The target is a DUF2835 family protein from Pokkaliibacter, possibly a single domain of it.

Target sequence: MFRDGQYGLTTFSIAGEDAVNVVEYRFSLNIPQDELMRMYRGQARFLRVRTDSGIVLQLGVDKLRPLVGHSGIQGRFVLRTDMNNGFISLLRE

Starting nanobody sequence: QVQLQESGGGLVQAGGSLRLSCAASGRTSGTASMGWFRQAPGKEREFVAAINWVAGGTKYVDSVKGRFTISRDNSKNTVYLEMNSLKPEDTAVYYCGAAQVNNINFWKPEHFDYWGQGTQVTVSS

The two are predicted to dock like this:
Amino acid sequence: MFRDGQYGLTTFSIAGEDAVNVVEYRFSLNIPQDELMRMYRGQARFLRVRTDSGIVLQLGVDKLRPLVGHSGIQGRFVLRTDMNNGFISLLRE
Amino acid sequence: QVQLQESGGGLVQAGGSLRLSCAASGRTSGTASMGWFRQAPGKEREFVAAINWVAGGTKYVDSVKGRFTISRDNSKNTVYLEMNSLKPEDTAVYYCGAAQVNNINFWKPEHFDYWGQGTQVTVSS
Repeated sequence: MFRDGQYGLTTFSIAGEDAVNVVEYRFSLNIPQDELMRMYRGQARFLRVRTDSGIVLQLGVDKLRPLVGHSGIQGRFVLRTDMNNGFISLLRE
Repeated sequence: QVQLQESGGGLVQAGGSLRLSCAASGRTSGTASMGWFRQAPGKEREFVAAINWVAGGTKYVDSVKGRFTISRDNSKNTVYLEMNSLKPEDTAVYYCGAAQVNNINFWKPEHFDYWGQGTQVTVSS
């Protein structure tokens, strides 16, 4: 049996245009600054993240760059994708 | 821990149709997507189609768009590949793959964790 993930499906409608479905994934990150720098120096391409629903994401490390703070990356995040895993946004919750 | 079994391959004349099935068993919880790949003799395994298991979104290689349809049956833990308007170039061993991770922006063989043994599709001219 495949797992039913906890994900948000958001539909946007604009007058005269078709609705667009967005899938949301929620998760926590705790990546200290030194670990984050090692990831970039080691030319890591991807990070695996377990979401609240148990689904594991594989996400390019380049998508993390806007989230970097003084202590690395900590907190709660929402990834939004289209219906076929196309990246839309990754923002703090 | 996930076992995949393909079926539905065979010999068909150009212009014909086939429906492939891939039944998944074992510890299938956490499977994020499933897909079809194919390998012709002497070539690397190439992406054909994939489906996001939860959201249902699909992706196809350009050469099969409009001819192939991937679908799923959640109650049977099964994905299907409906292949129409088959061409000799579609001749290959077709493999079902399962990914335990959602690969954002990527659909490559190395992103899939489990594979079936393959089913032969032969399209005669």

All structures and binding outcomes here are computational predictions, and none has been measured.

Trial 1 makes G57E in the nanobody's CDR2 (residues are numbered sequentially along each chain). The starting design has no reliable pose, so G57 has no assignable contacts. The variant ranks lower than the parent sequence, the best design so far. It too lacks a dependable pose, leaving the cause open.

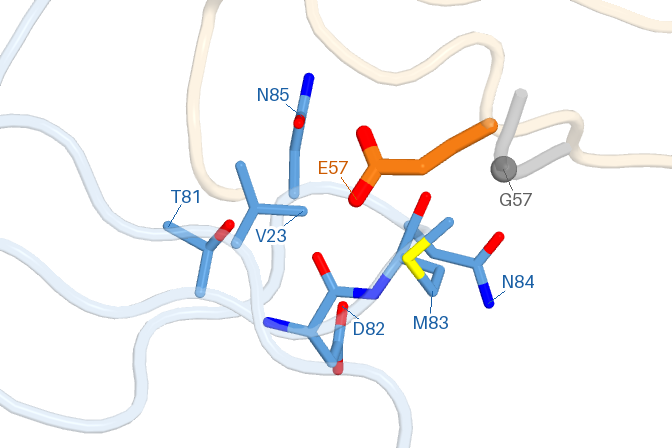
G57E near target V23, M83 and N84, with the old residue in gray, the new one in orange and target residues in blue. Here and below, any dashes link polar atoms that lie close in one sampled model; the text follows the consensus of the predictions, so the two can differ.

Trial 2 lengthens a CDR3 side chain of unknown contacts with V101L. It ranks lower. The placement is still uncertain, so contacts cannot explain why.

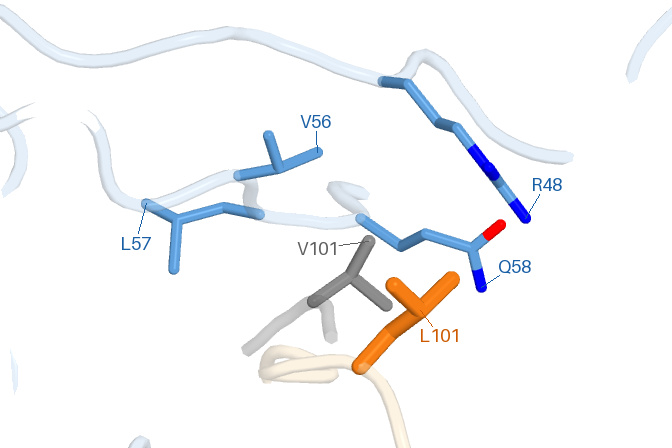
V101L near target R48, V56, L57 and Q58.

Trial 3, T28P/G57L, puts proline in CDR1 and leucine in CDR2, at positions with no established partners. The pair ranks lower. Both mutations restrict the backbone, but no trustworthy pose emerges and neither can be singled out.

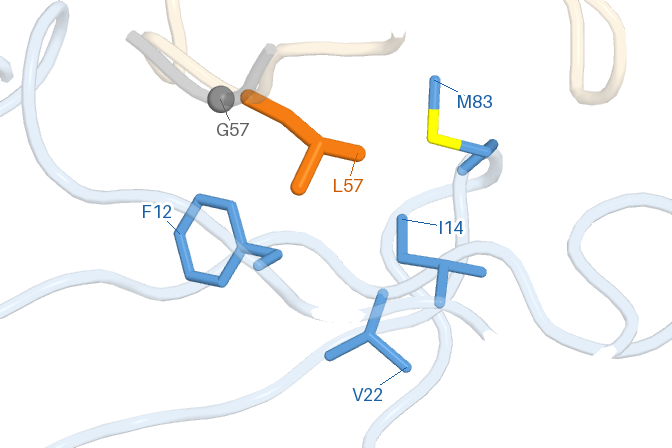
G57L near target F12, I14, V22 and M83, with the old binder laid onto the new pose.

Trial 4, G57F/W107E, adds an aromatic ring to CDR2 and trades one for a charge in CDR3. The old contacts are unknown. This design also ranks lower, and its modelled position is too doubtful to interpret.

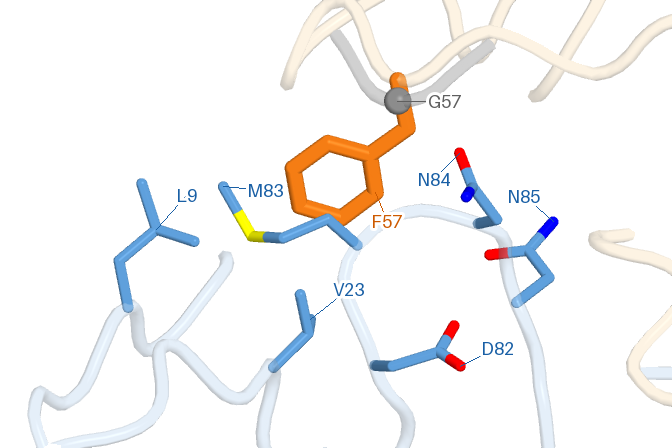
G57F near target L9, V23, M83 and N84.

Trial 5 combines CDR2 and CDR3 mutations, G57H/K108R, again without known contacts. It ranks below the parent sequence and settles on no clear pose. All four replacements of G57 have fared poorly, suggesting that glycine's small size or flexibility matters, though only G57E was tested alone.

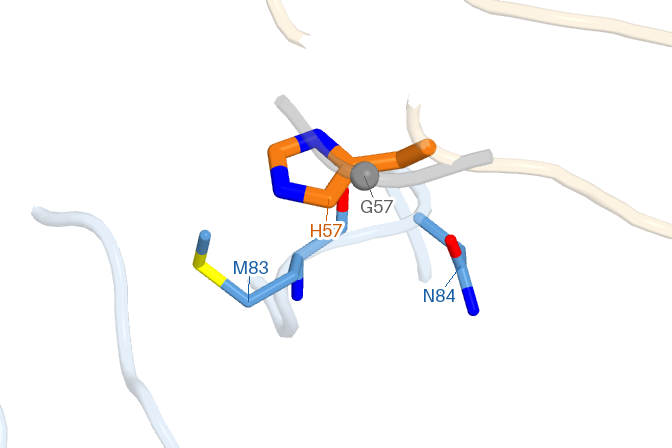
G57H near target M83 and N84.

Trial 6, T28N, exchanges a polar CDR1 residue with undefined partners for another polar one. The ranking is essentially unchanged and the pose unresolved, so T28 stays.

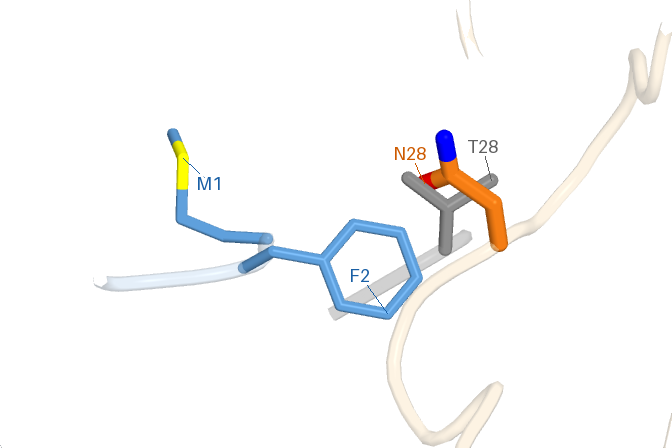
T28N near target M1 and F2.

Trial 7, N102Q/N105G, replaces two CDR3 asparagines whose contacts are unknown. It ranks higher and becomes the parent sequence. A credible pose now appears: binder Q102 forms backbone-to-backbone hydrogen bonds with target strand residues V56 and Q58, and also hydrogen-bonds to target N85. The backbone of binder G105 bonds to that of N85. Glycine may let the loop turn while glutamine supplies reach, but their contributions are not separated.

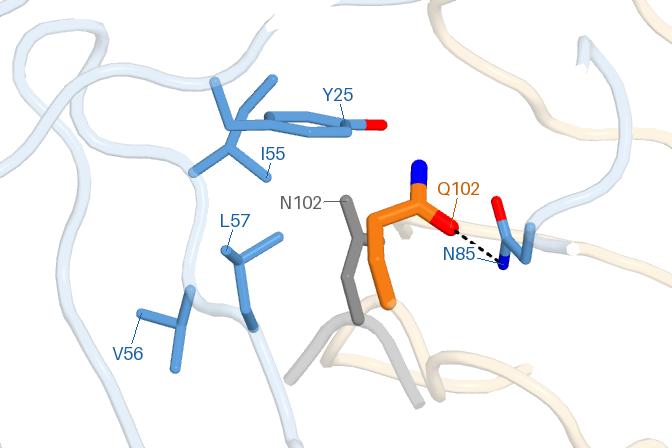
N102Q near target I55, V56, L57 and N85.

Trial 8, G105L, adds a side chain where the binder's backbone meets target N85. The design ranks lower, and its pose becomes uncertain again. This turn probably needs the space or backbone angles that glycine allows.

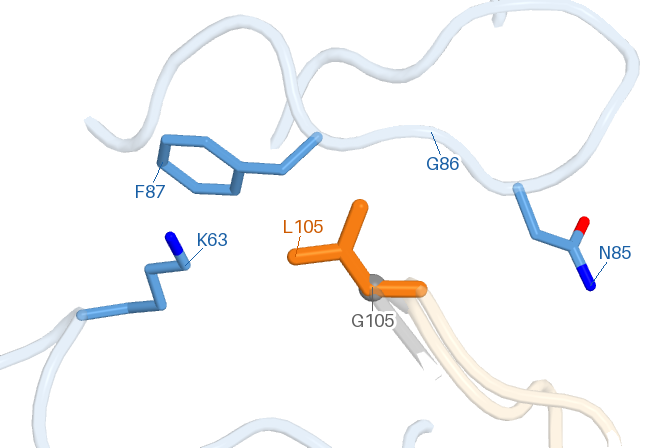
G105L near target K63, N85, G86 and F87.

Trial 9, W53L, replaces a CDR2 tryptophan that has no consistent target contact. The variant ranks far higher and is carried forward. L53 packs against target F2, while binder V54 loses its contact with target I55. Leucine plausibly offers the phenyl ring a hydrophobic surface in a space that tryptophan fits poorly.

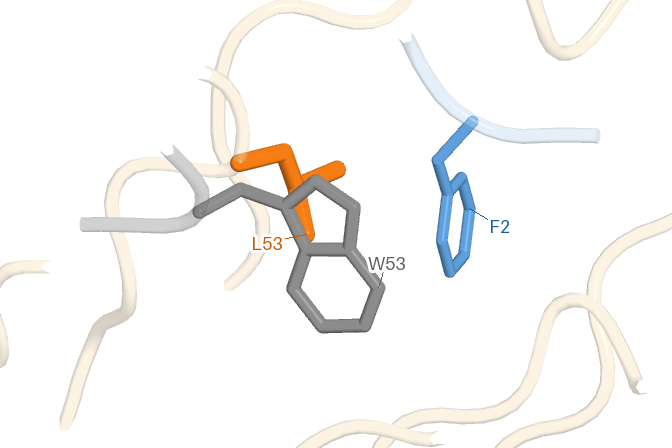
W53L beside target F2.

Trial 10, K59G/G105I, removes a CDR2 lysine resting against target N84 and replaces the glycine bonded to target N85. It ranks far lower, with no reliable pose. This agrees with position 105 rejecting bulk, although losing the lysine may contribute.

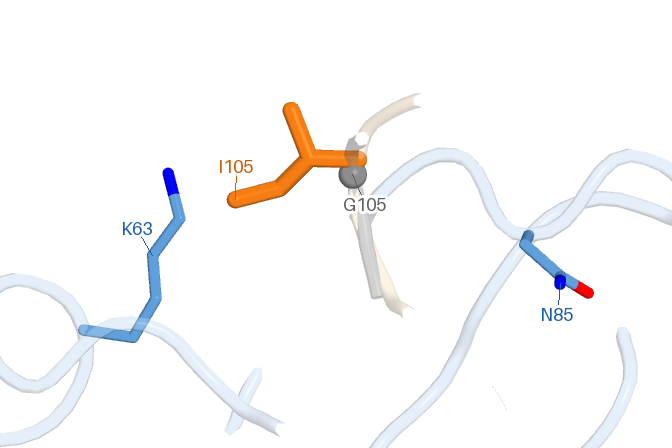
G105I near target K63 and N85.

Trial 11 is L53T/F106Y. Binder L53 contacts target F2, and F106 in CDR3 lies against target F46 and Q58. The result ranks far lower. T53 still meets F2, but Y106 has no stable contact. Tyrosine's hydroxyl may be hard to accommodate, and threonine offers less hydrophobic surface, so either could be costly.

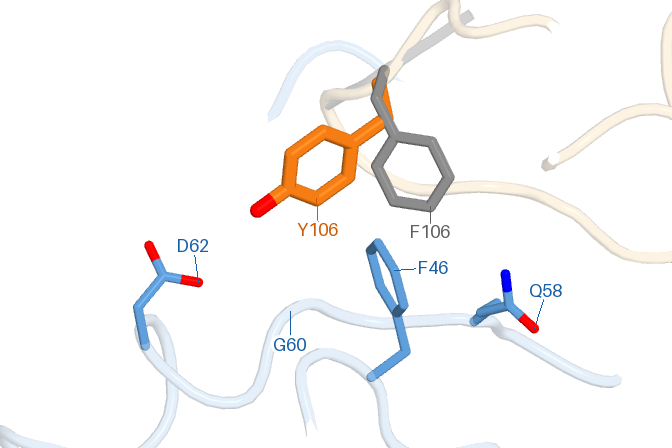
F106Y near target F46, Q58, G60 and D62.

Trial 12, L53G, removes the side chain that meets target F2. It ranks lower. G53 only grazes target F2 and R3, although binder Q102 gains packing against target L57. Leucine's benefit therefore seems to involve its own packing as well as the removal of tryptophan.

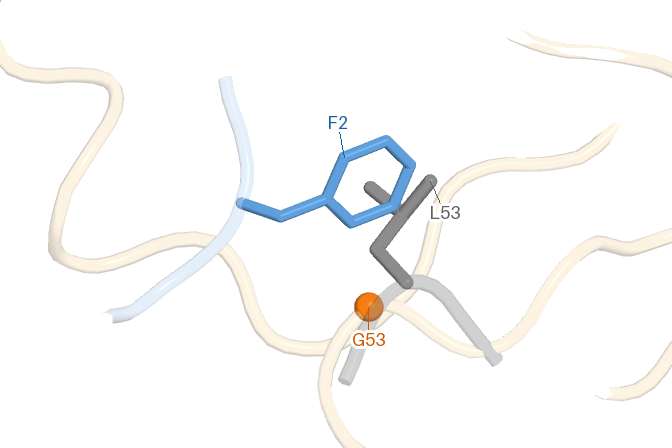
L53G beside target F2.

Trial 13, S29D, changes a CDR1 serine that brushes target M1 and R3. It ranks about level, and the parent sequence stands. D29 makes backbone hydrogen bonds with both residues. Binder V54 regains target I55 and binder W107 bonds to the backbone of target N84, while binder F106 leaves target Q58. These changes may offset one another; extra hydrogen bonds need not improve predicted binding, since they replace bonds to water.

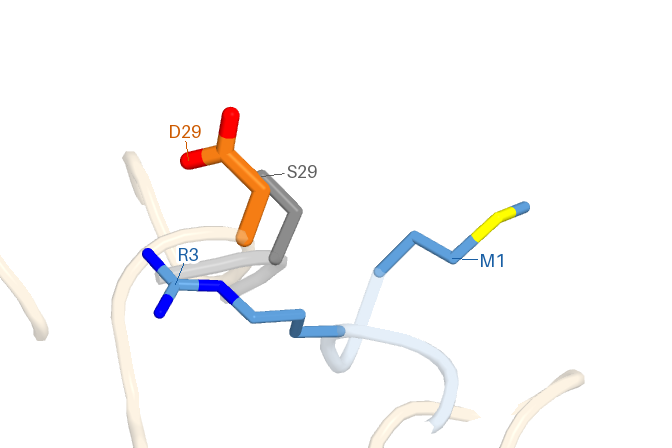
S29D near target M1 and R3.

Trial 14, L53Y/A55E, alters CDR2 residues that contact target F2 and M83, respectively. It ranks far lower. E55 hydrogen-bonds to target Y7 and packs against Y7, V23 and M83, but Y53 finds no lasting partner. Binder V101 and Q102 gain target R48 and I55. Meanwhile binder G57 loses its backbone bond to target M83, and binder I104 and F106 lose target L57 and F46. Like tryptophan, tyrosine may be too large at 53, though placing a charge among hydrophobic residues could also hurt.

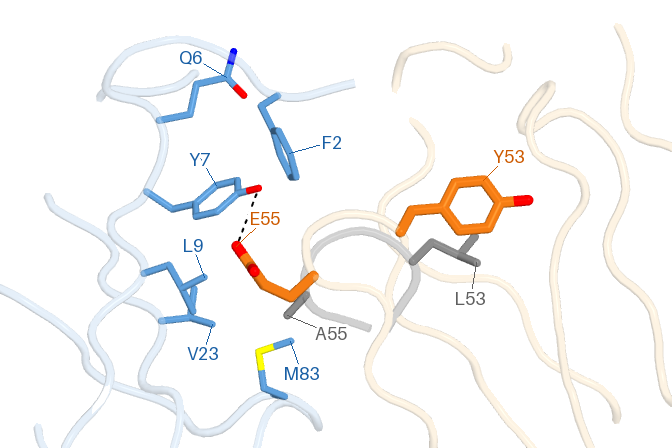
L53Y/A55E near target F2, Y7, V23 and M83.

Trial 15, K108E, reverses the charge of a CDR3 residue with no persistent target contact. It ranks higher and is kept. E108 has no steady partner either, but binder A55 now packs against target Y7, and binder Q102 against target N85. Direct contacts at 108 do not explain the gain, which might reflect loop shape or longer-range electrostatics.

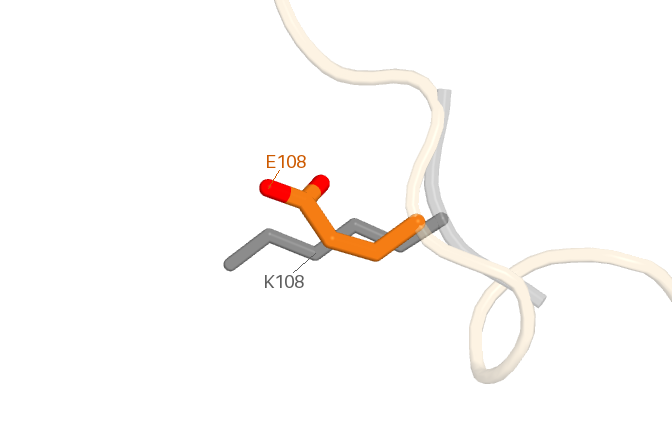
K108E, with no target residue close enough to be drawn.

Trial 16 makes A55Y/T58S in CDR2, where A55 touches target Y7 and M83 and T58 has a backbone hydrogen bond to target N84. The pair ranks higher and is adopted. Y55 packs against target Q6, V23 and M83 and hydrogen-bonds to the backbone of Y7, while S58 only skims N84. Binder V54 trades packing against target Y7 for a backbone bond with target G5. In the binder's framework, R72 gains a salt bridge to target D4 and V79 loses target F2. Tyrosine's ring and hydroxyl seem suited to this partly hydrophobic patch, but its effect is not isolated from T58S.

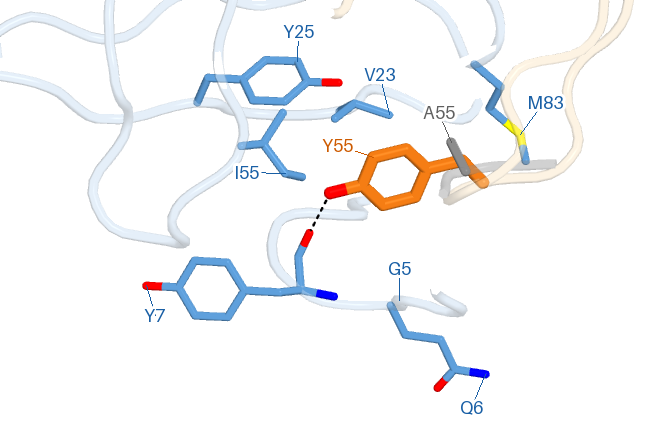
A55Y near target Q6, Y7, V23 and M83.

The best design overall carries W53L/A55Y/T58S/N102Q/N105G/K108E. It ranks far higher than the start and has a confidently predicted interface.

Final sequence: QVQLQESGGGLVQAGGSLRLSCAASGRTSGTASMGWFRQAPGKEREFVAAINLVYGGSKYVDSVKGRFTISRDNSKNTVYLEMNSLKPEDTAVYYCGAAQVQNIGFWEPEHFDYWGQGTQVTVSS

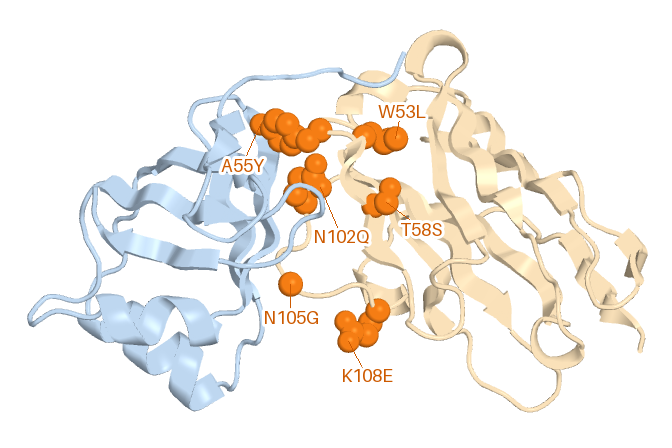
The whole final complex, with the target pale blue, the binder pale orange and side chains that differ from the start as orange spheres.

The predictions favor a binder whose CDR3 pairs with the target strand at V56 and Q58 and also holds target N85. Binder Q102 and N103 supply hydrogen bonds, and glycine appears to suit the turn at 105. Hydrophobic I104 sits among target L57, L59, L79 and F87, while binder F106 and H111 meet target F46 and Q58.

They also favor enclosing the target's N-terminus. A medium-sized hydrophobic side chain at binder position 53, leucine here, joins A24, T28, T31, M34, N74 and N77 around target F2, and positively charged binder R72 pairs with target D4. Tyrosine at binder position 55, tested together with S58, spans target Q6, V23 and M83, and glutamate is preferred to lysine at 108. The binder changes to avoid are bulk at 105, large aromatics or glycine at 53, and possibly tyrosine at 106. Replacing G57 and making V101L are also disfavored, at least in the starting sequence.